# Changes to a minibinder against glutathione peroxidase

The target was glutathione peroxidase.

Target sequence: MTEFYDLAPLDSKCNPFPFQQFKGKVVLIVNVASRCGFTPQYAELEALYKKYNDKGLVVLGFPCNQFGGQEPGSAEDIAKFCSMNYGITFPILQKIDVNGRNENPVYKFLKSRKAGLLGFRGIKWNFEKFLIDSEGTVLARYPSLTKPMSIEPTIENLLNL

Starting binder: QSDFRLSPQEIENIRRRVRERLAELERAGLKTEDARIYNQLLKIIAKPIEKLLKDPDRWEFAYKLFKQFLDFADEVLDAVRRQ

Predicted complex (target, then binder):
């Protein structure tokens, strides 16, 4: 049986990035795209990361090109966009598929633990968010239209702030 | 890939079917907040379909996105009608 902390995707340089390092942390995972109309959400994700990282929040971005071809660049191009346009300092990991035959195991796990709105399990667009508590339980899933800053009260509660 | 082209009529048919499905979602009476949120998301998805249809190098992606939009819209309609 796969648990959250058994997951080990790759980072943007194809090195293992084991989630075991996040035991005891609150984790926010987002599928992202540099060309999406939701790219202003990067700034809010960075704001959450900067405010709460030293208090136990981890933010992880997975680039995905499955929605409108809005993330076609290489891992290097994606990282350059994030750094130059939004000053992103939270980890941007490997570019992945979030749906379909070649879906990344992280997203297979996340979707198995939390359905989206109206009970849909598949990822429907860029910038869906998954919130994982300090025990590795997938607590919540938020649709693309949910602004990252609207999650802040829940994050503070999970961090006992 | 570079040789793939949709005719002007096929492009207009795609635009028409997108508009019709969005109108159908509106007429279905999106009674729950979840359904309203998905209708808003579907409207956002429709925007890049038009942009990609204008790009001769991305016809395959434009067509795939259009098919995903129709399938997703049908899923939302089915879910709303079963509530």
């Amino acid at each position: 049986m796969t648990e959250f902390y058994d997951l080990a995707p790759l980072d943007s340089k194809c090195n293992p990035f084991p989630f075991q390092q996040f035991k005891g942390k609150v984790v926010l995972i987002v599928n992202v795209a540099s060309r999406c109309g939701f790219t202003p959400q990067y700034a809010e994700l960075e704001a959450l990361y900067k405010k709460y990282n030293d208090k136990g929040l981890v933010v992880l971005g997975f680039p995905c090109n499955q929605f409108g071809g809005q993330e076609p660049g290489s891992a290097e191009d994606i990282a350059k966009f994030c750094s130059m346009n939004y000053g992103i300092t939270f980890p941007i990991l490997q570019k992945i598929d979030v749906n379909g035959r070649n879906e990344n195991p992280v997203y297979k796990f996340l979707k198995s633990r939390k359905a989206g709105l109206l009970g849909f399990r598949g990822i429907k667009w860029n910038f869906e968010k998954f919130l994982i508590d300090s025990e590795g339980t997938v607590l919540a899933r938020y649709p693309s239209l949910t602004k990252p800053m609207s999650i802040e009260p829940t994050i503070e509660n999970l961090l006992n702030l | 890939q570079s040789d793939f082209r949709l005719s002007p009529q096929e492009i207009e048919n795609i635009r028409r079917r997108v508009r019709e499905r969005l109108a159908e979602l509106e007429r279905a009476g999106l009674k729950t907040e979840d359904a309203r949120i998905y209708n808003q998301l579907l409207k956002i998805i429709a925007k890049p379909i038009e942009k990609l249809l204008k790009d001769p190098d991305r016809w395959e992606f434009a067509y795939k996105l259009f098919k995903q939009f129709l399938d997703f819209a049908d899923e939302v309609l089915d879910a709303v009608r079963r509530q």

All structures and binding outcomes here came from prediction, not measurement.

## Round 1: Q40E

Gln40, in the binder's second helix, only grazed the target's Leu145. The prediction marked Q40E as probably a worse binder than the starting design, which remained the template. The variant could not be placed reliably on the target. A negative charge may have been unwelcome beside a nonpolar leucine, though so light a contact explained little.

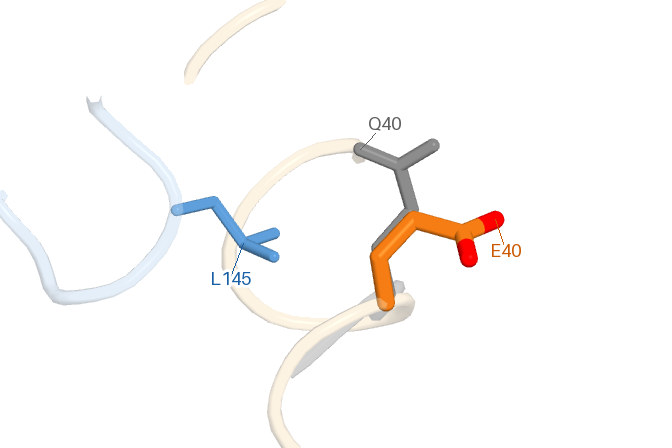
Q40E near target Leu145, with the old side chain in gray, the new one in orange and the target in blue. The close-ups each come from a single predicted structure, whose polar contacts are dashed; the discussion ignores those that don't recur across predictions.

## Round 2: D34E

Asp34, in helix 2, rested against target Leu117 and Leu118 and hydrogen-bonded to the Leu118 backbone. The D34E substitution was predicted to reduce affinity sharply. No dependable pose emerged. Glutamate keeps the charge but adds a methylene, so the longer side chain may have fitted poorly against this target loop.

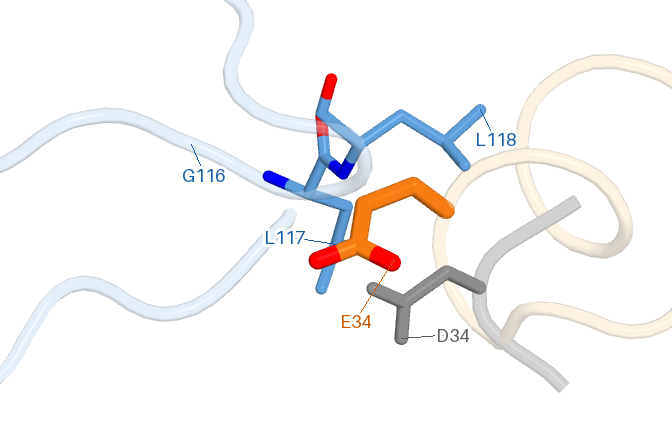
D34E, overlaid on the template's pose, with target Gly116, Leu117 and Leu118.

## Round 3: Y38K

Tyr38, in helix 2, lay against target Leu117, Leu118, Phe120 and Lys124 and made a hydrogen bond to the Leu117 backbone. In the Y38K variant, predicted recognition of the target was far poorer. Its placement was uncertain. Lysine presumably could not replace the ring on this largely nonpolar patch, and its charge may have repelled Lys124.

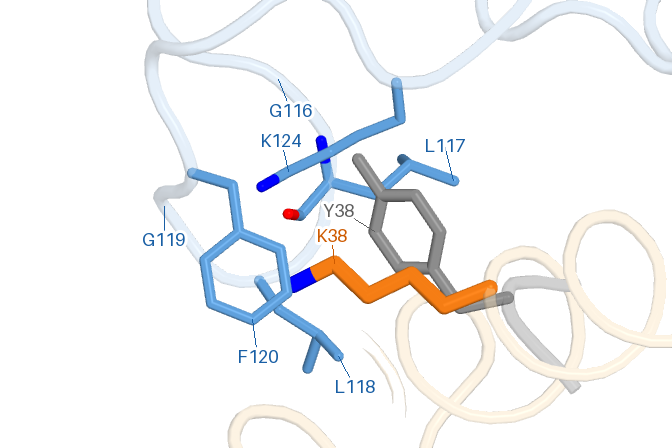
Y38K, overlaid on the template's pose, with target Gly116 through Phe120 and Lys124.

## Round 4: Y38P

Proline replaced the same tyrosine, which bridged target Leu117, Leu118, Phe120 and Lys124. Y38P was computed to be a worse binder. Again there was no trustworthy pose. Proline offers neither an aromatic ring nor a hydroxyl, and its missing backbone NH may also have disturbed helix 2.

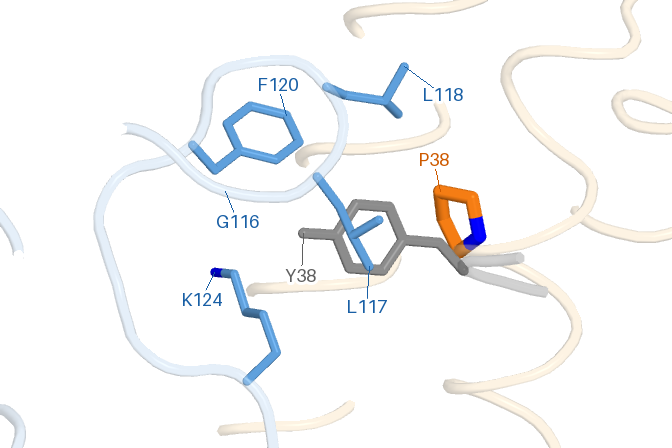
Y38P with target Gly116, Leu117, Leu118, Phe120 and Lys124.

## Round 5: W59H

Trp59, at the start of helix 3, had no consistent contact with the target. The W59H substitution was predicted to enhance affinity greatly, and the variant became the template.

His59 made no lasting contact either, but the interface shifted. Binder Leu41 gained contact with target Ser144, and binder Phe61 with target Gly68 and Gly69. Target Leu118 lost its backbone hydrogen bond with binder Asp34 and its contact with binder Ala79. The benefit was probably indirect, perhaps because the smaller, more polar ring let the helices settle differently.

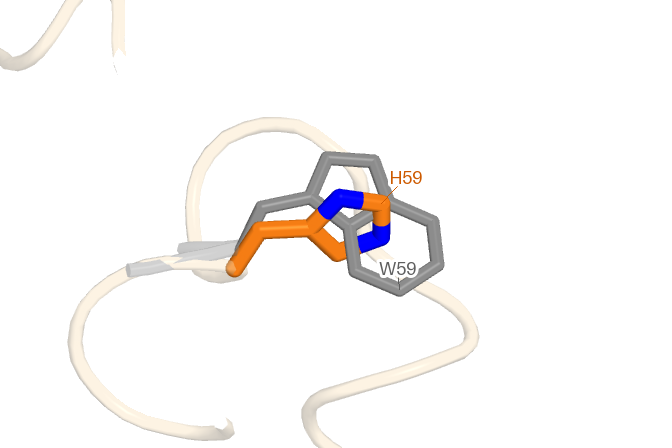
W59H, with no target residue near enough to be drawn.

## Round 6: Y38L

In the W59H template, Tyr38 still touched target Leu117, Leu118, Phe120 and Lys124 and bonded to the Leu117 backbone. In the Y38L variant, modelled recognition was much poorer.

Leucine kept the three nonpolar partners but lost Lys124 and the hydrogen bond. Binder Leu52 and Phe61 also left target Gly68, and binder Val76 left target Leu118, although the binder's Asp34 recovered its hydrogen bond. Hydrophobicity alone apparently could not replace tyrosine's reach and polar tip.

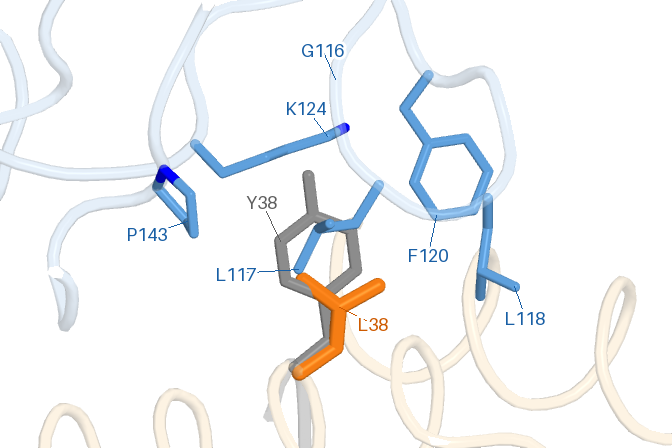
Y38L with target Leu117, Leu118, Phe120, Lys124 and Pro143.

## Round 7: V76W

Val76, in helix 3, sat against target Leu118. The prediction rated V76W a far worse binder. It gave no reliable arrangement of the complex. The bulky indole probably overfilled a space that suited valine, crowding the target's nonpolar loop.

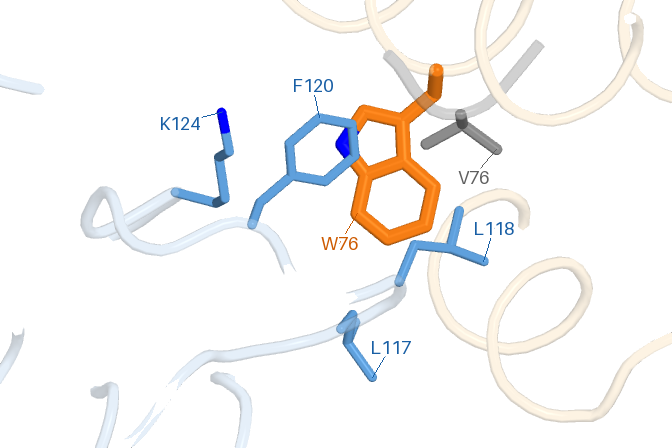
V76W with target Leu117, Leu118, Phe120 and Lys124.

## Round 8: L52A

Leu52, late in helix 2, touched target Gly68. The L52A substitution lowered the expected affinity.

Alanine held no stable contact. Binder Pro48, Phe61 and Val76 also lost target Trp125, Gly69 and Leu118, respectively, while binder Asp34 and Gln68 gained hydrogen bonds to the target backbone. A methyl group was probably too short to reach the glycine loop, and the new bonds apparently did not offset the lost packing.

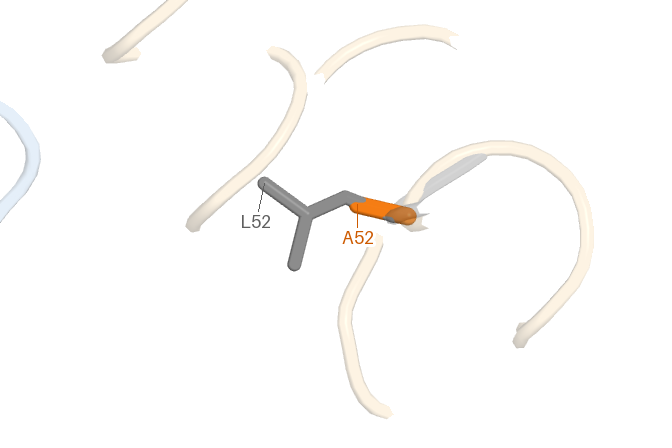
L52A, with the template overlaid on the new pose and no target residue close enough to show.

## Round 9: Y38V

This change put valine in place of Tyr38, the binder's link to the target's Leu117 backbone and to Leu118, Phe120 and Lys124. In the Y38V variant, computed recognition was far poorer.

Valine reached only the two leucines. Binder Leu41 also lost target Ser144, and binder Leu52 and Phe61 lost target Gly68. A short, β-branched residue likely covered too little of the patch, and it is also less suited to a helix.

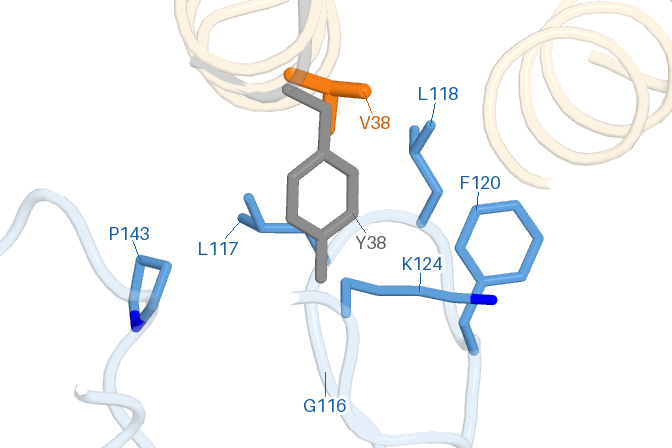
Y38V with target Leu117, Leu118, Phe120, Lys124 and Pro143.

## Round 10: Q40I

In the current template, Gln40 of helix 2 leaned on target Leu145. Q40I was predicted to be a much worse binder. No pose was secure enough to show why. Since both a charged and a nonpolar replacement had fared worse, the position may favor glutamine's neutral, flexible, polar side chain, even next to a leucine.

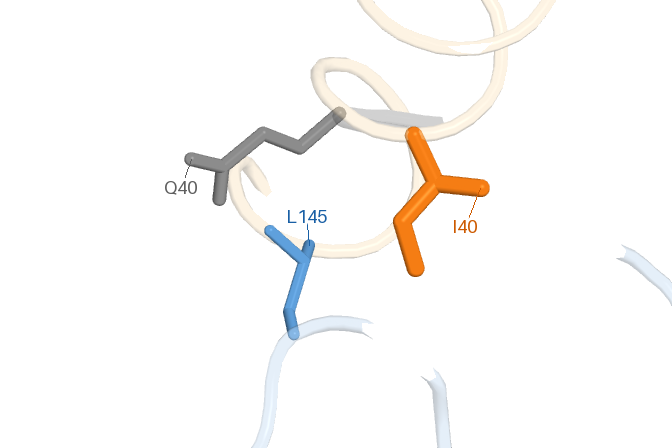
Q40I, overlaid on the template's pose, with target Leu145.

## Round 11: F61L

Phe61, in helix 3, lay over target Gly68 and Gly69. The F61L substitution was roughly neutral for predicted affinity, and the template was kept.

Leucine only brushed Gly69. Binder Ile37 gained contact with target Pro143, while binder Leu52 lost target Gly68. The aromatic ring therefore seemed to bring little net benefit here.

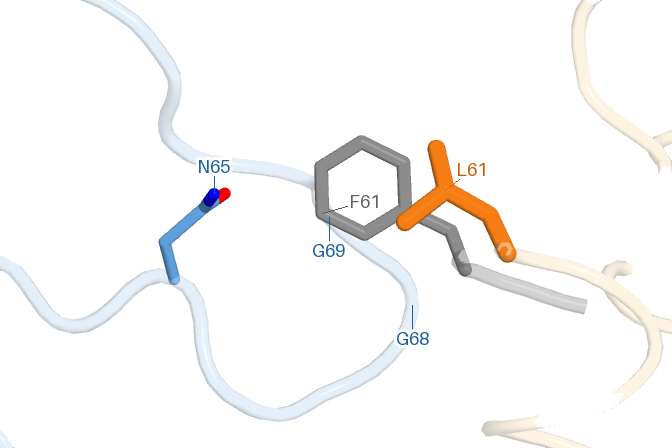
F61L with target Asn65, Gly68 and Gly69.

## Round 12: F61D

Aspartate next replaced the Phe61 ring over target Gly68 and Gly69. In the F61D variant, predicted recognition was better, and W59H/F61D became the template.

Asp61 made only glancing contact with the glycines, but Arg58, in the binder loop before helix 3, gained a hydrogen bond to the backbone of target Gly68. Glycines leave their backbone accessible to polar partners, and the small acidic residue may have helped orient the arginine toward it.

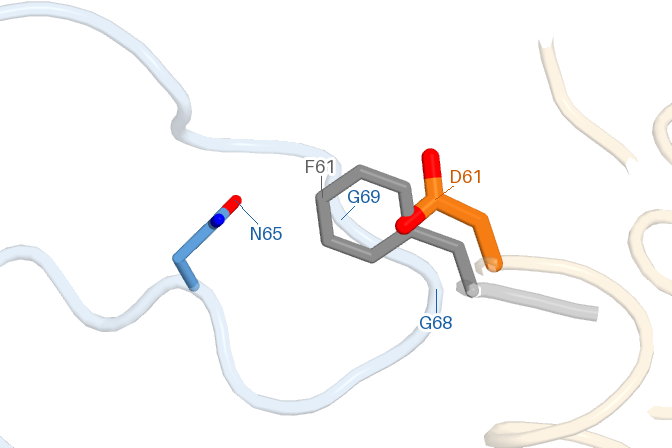
F61D with target Asn65, Gly68 and Gly69.

## Round 13: Q68T

The binder's Gln68, in helix 3, hydrogen-bonded to the backbone of target Gln66. Q68T was modelled as a worse binder. Threonine had no persistent target contact, and binder Leu52 came away from target Gly68. Although threonine can form hydrogen bonds, it was probably too short to span this gap.

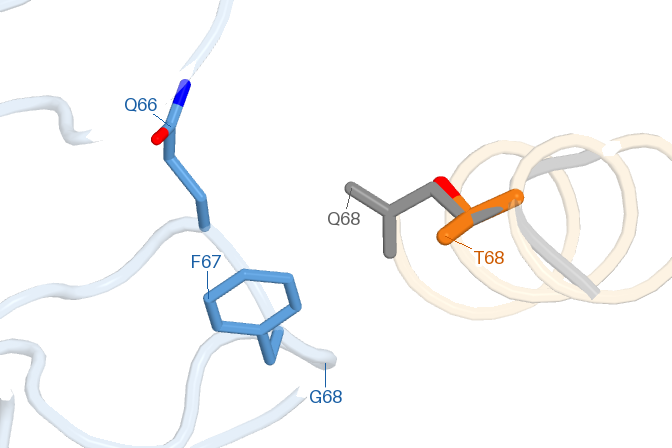
Q68T with target Gln66, Phe67 and Gly68.

## Round 14: Y38F

This change removed just the hydroxyl from binder Tyr38, which bonded to the target's Leu117 backbone and also touched Leu118, Phe120 and Lys124. The Y38F substitution was predicted to reduce affinity.

The ring still met Leu117, Leu118 and Phe120, but the hydrogen bond and the Lys124 contact disappeared. Binder Asp34 regained its bond to Leu118. The drop was milder than with leucine or valine on the previous template, suggesting that ring and hydroxyl both contributed.

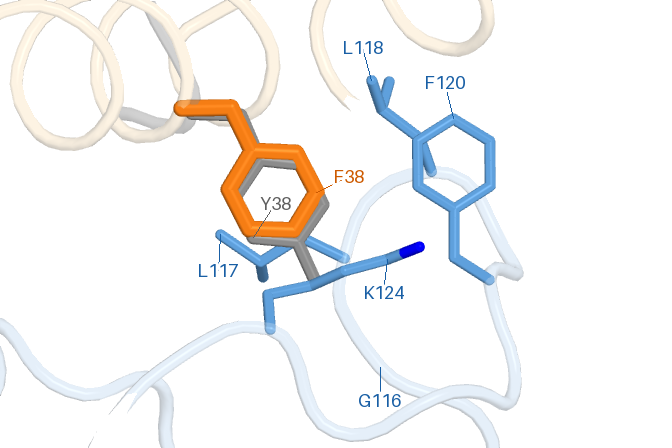
Y38F with target Gly116, Leu117, Leu118, Phe120 and Lys124.

## Round 15: L65F

Leu65, in helix 3, nestled against target Gly68 and Trp125. In the L65F variant, expected recognition was poorer.

Phenylalanine kept both partners and added target Gln70. Elsewhere, binder Leu41 reached target Leu145, and binder Asp34 and Gln68 gained hydrogen bonds to the target backbone. However, binder Pro48 left Trp125, and target Gly68 lost both its contact with binder Leu52 and its bond with binder Arg58. The larger ring may have wedged these neighbors away.

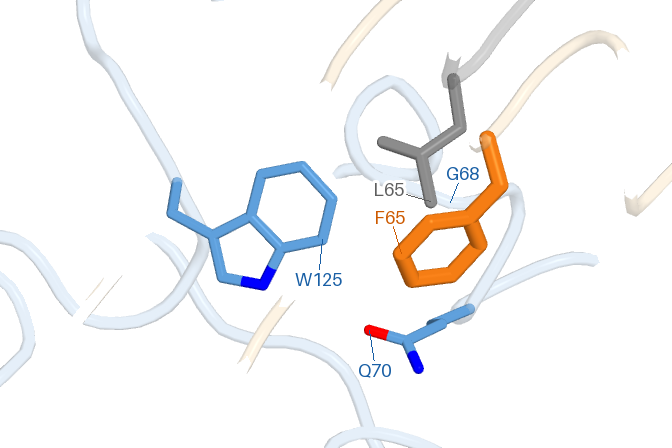
L65F with target Gly68, Gln70 and Trp125.

## The final design

The best design was W59H/F61D, predicted to bind far better than the starting design, with a confidently modelled interface.

Final sequence: QSDFRLSPQEIENIRRRVRERLAELERAGLKTEDARIYNQLLKIIAKPIEKLLKDPDRHEDAYKLFKQFLDFADEVLDAVRRQ

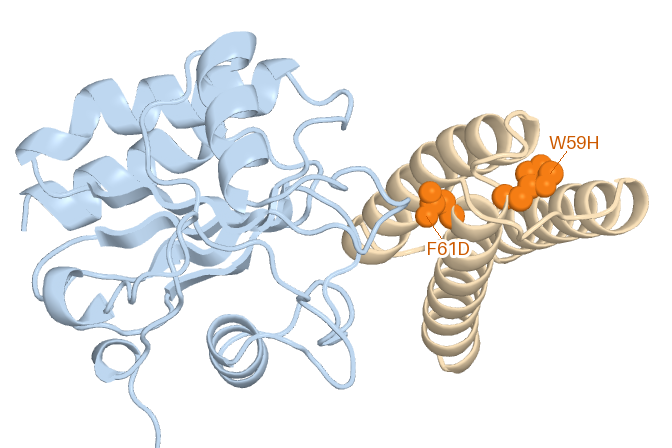
The final complex, with the target in pale blue, the binder in pale orange and the W59H/F61D side chains as orange spheres.

## What the target wants from a binder

The predictions favored helices 2 and 3 lying across the target's loops. At the patch formed by target Leu117, Leu118 and Phe120, they preferred tyrosine at binder position 38, supplying both a ring and a hydrogen bond, together with short Asp34 and compact Val76. Around target Gln66, Gly68 and Trp125, they favored leucines at binder positions 52 and 65, with Arg58 and Gln68 reaching the target backbone. Binder Gln40 was preferred beside target Leu145. Binder Leu41 and Ile45 on target Trp125, and the salt bridge from binder Glu75 to target Lys124, also formed part of the interface but were never varied.

The predicted gains came from replacing bulky aromatics with smaller, polar His59 and Asp61, which themselves had little or no target contact. The predictions disfavored replacing Tyr38 or Gln40, enlarging positions 34, 65 or 76, and shortening positions 52 or 68. An extra hydrogen bond was no guarantee of improvement, as the one from Asp34 returned in several variants predicted to bind worse.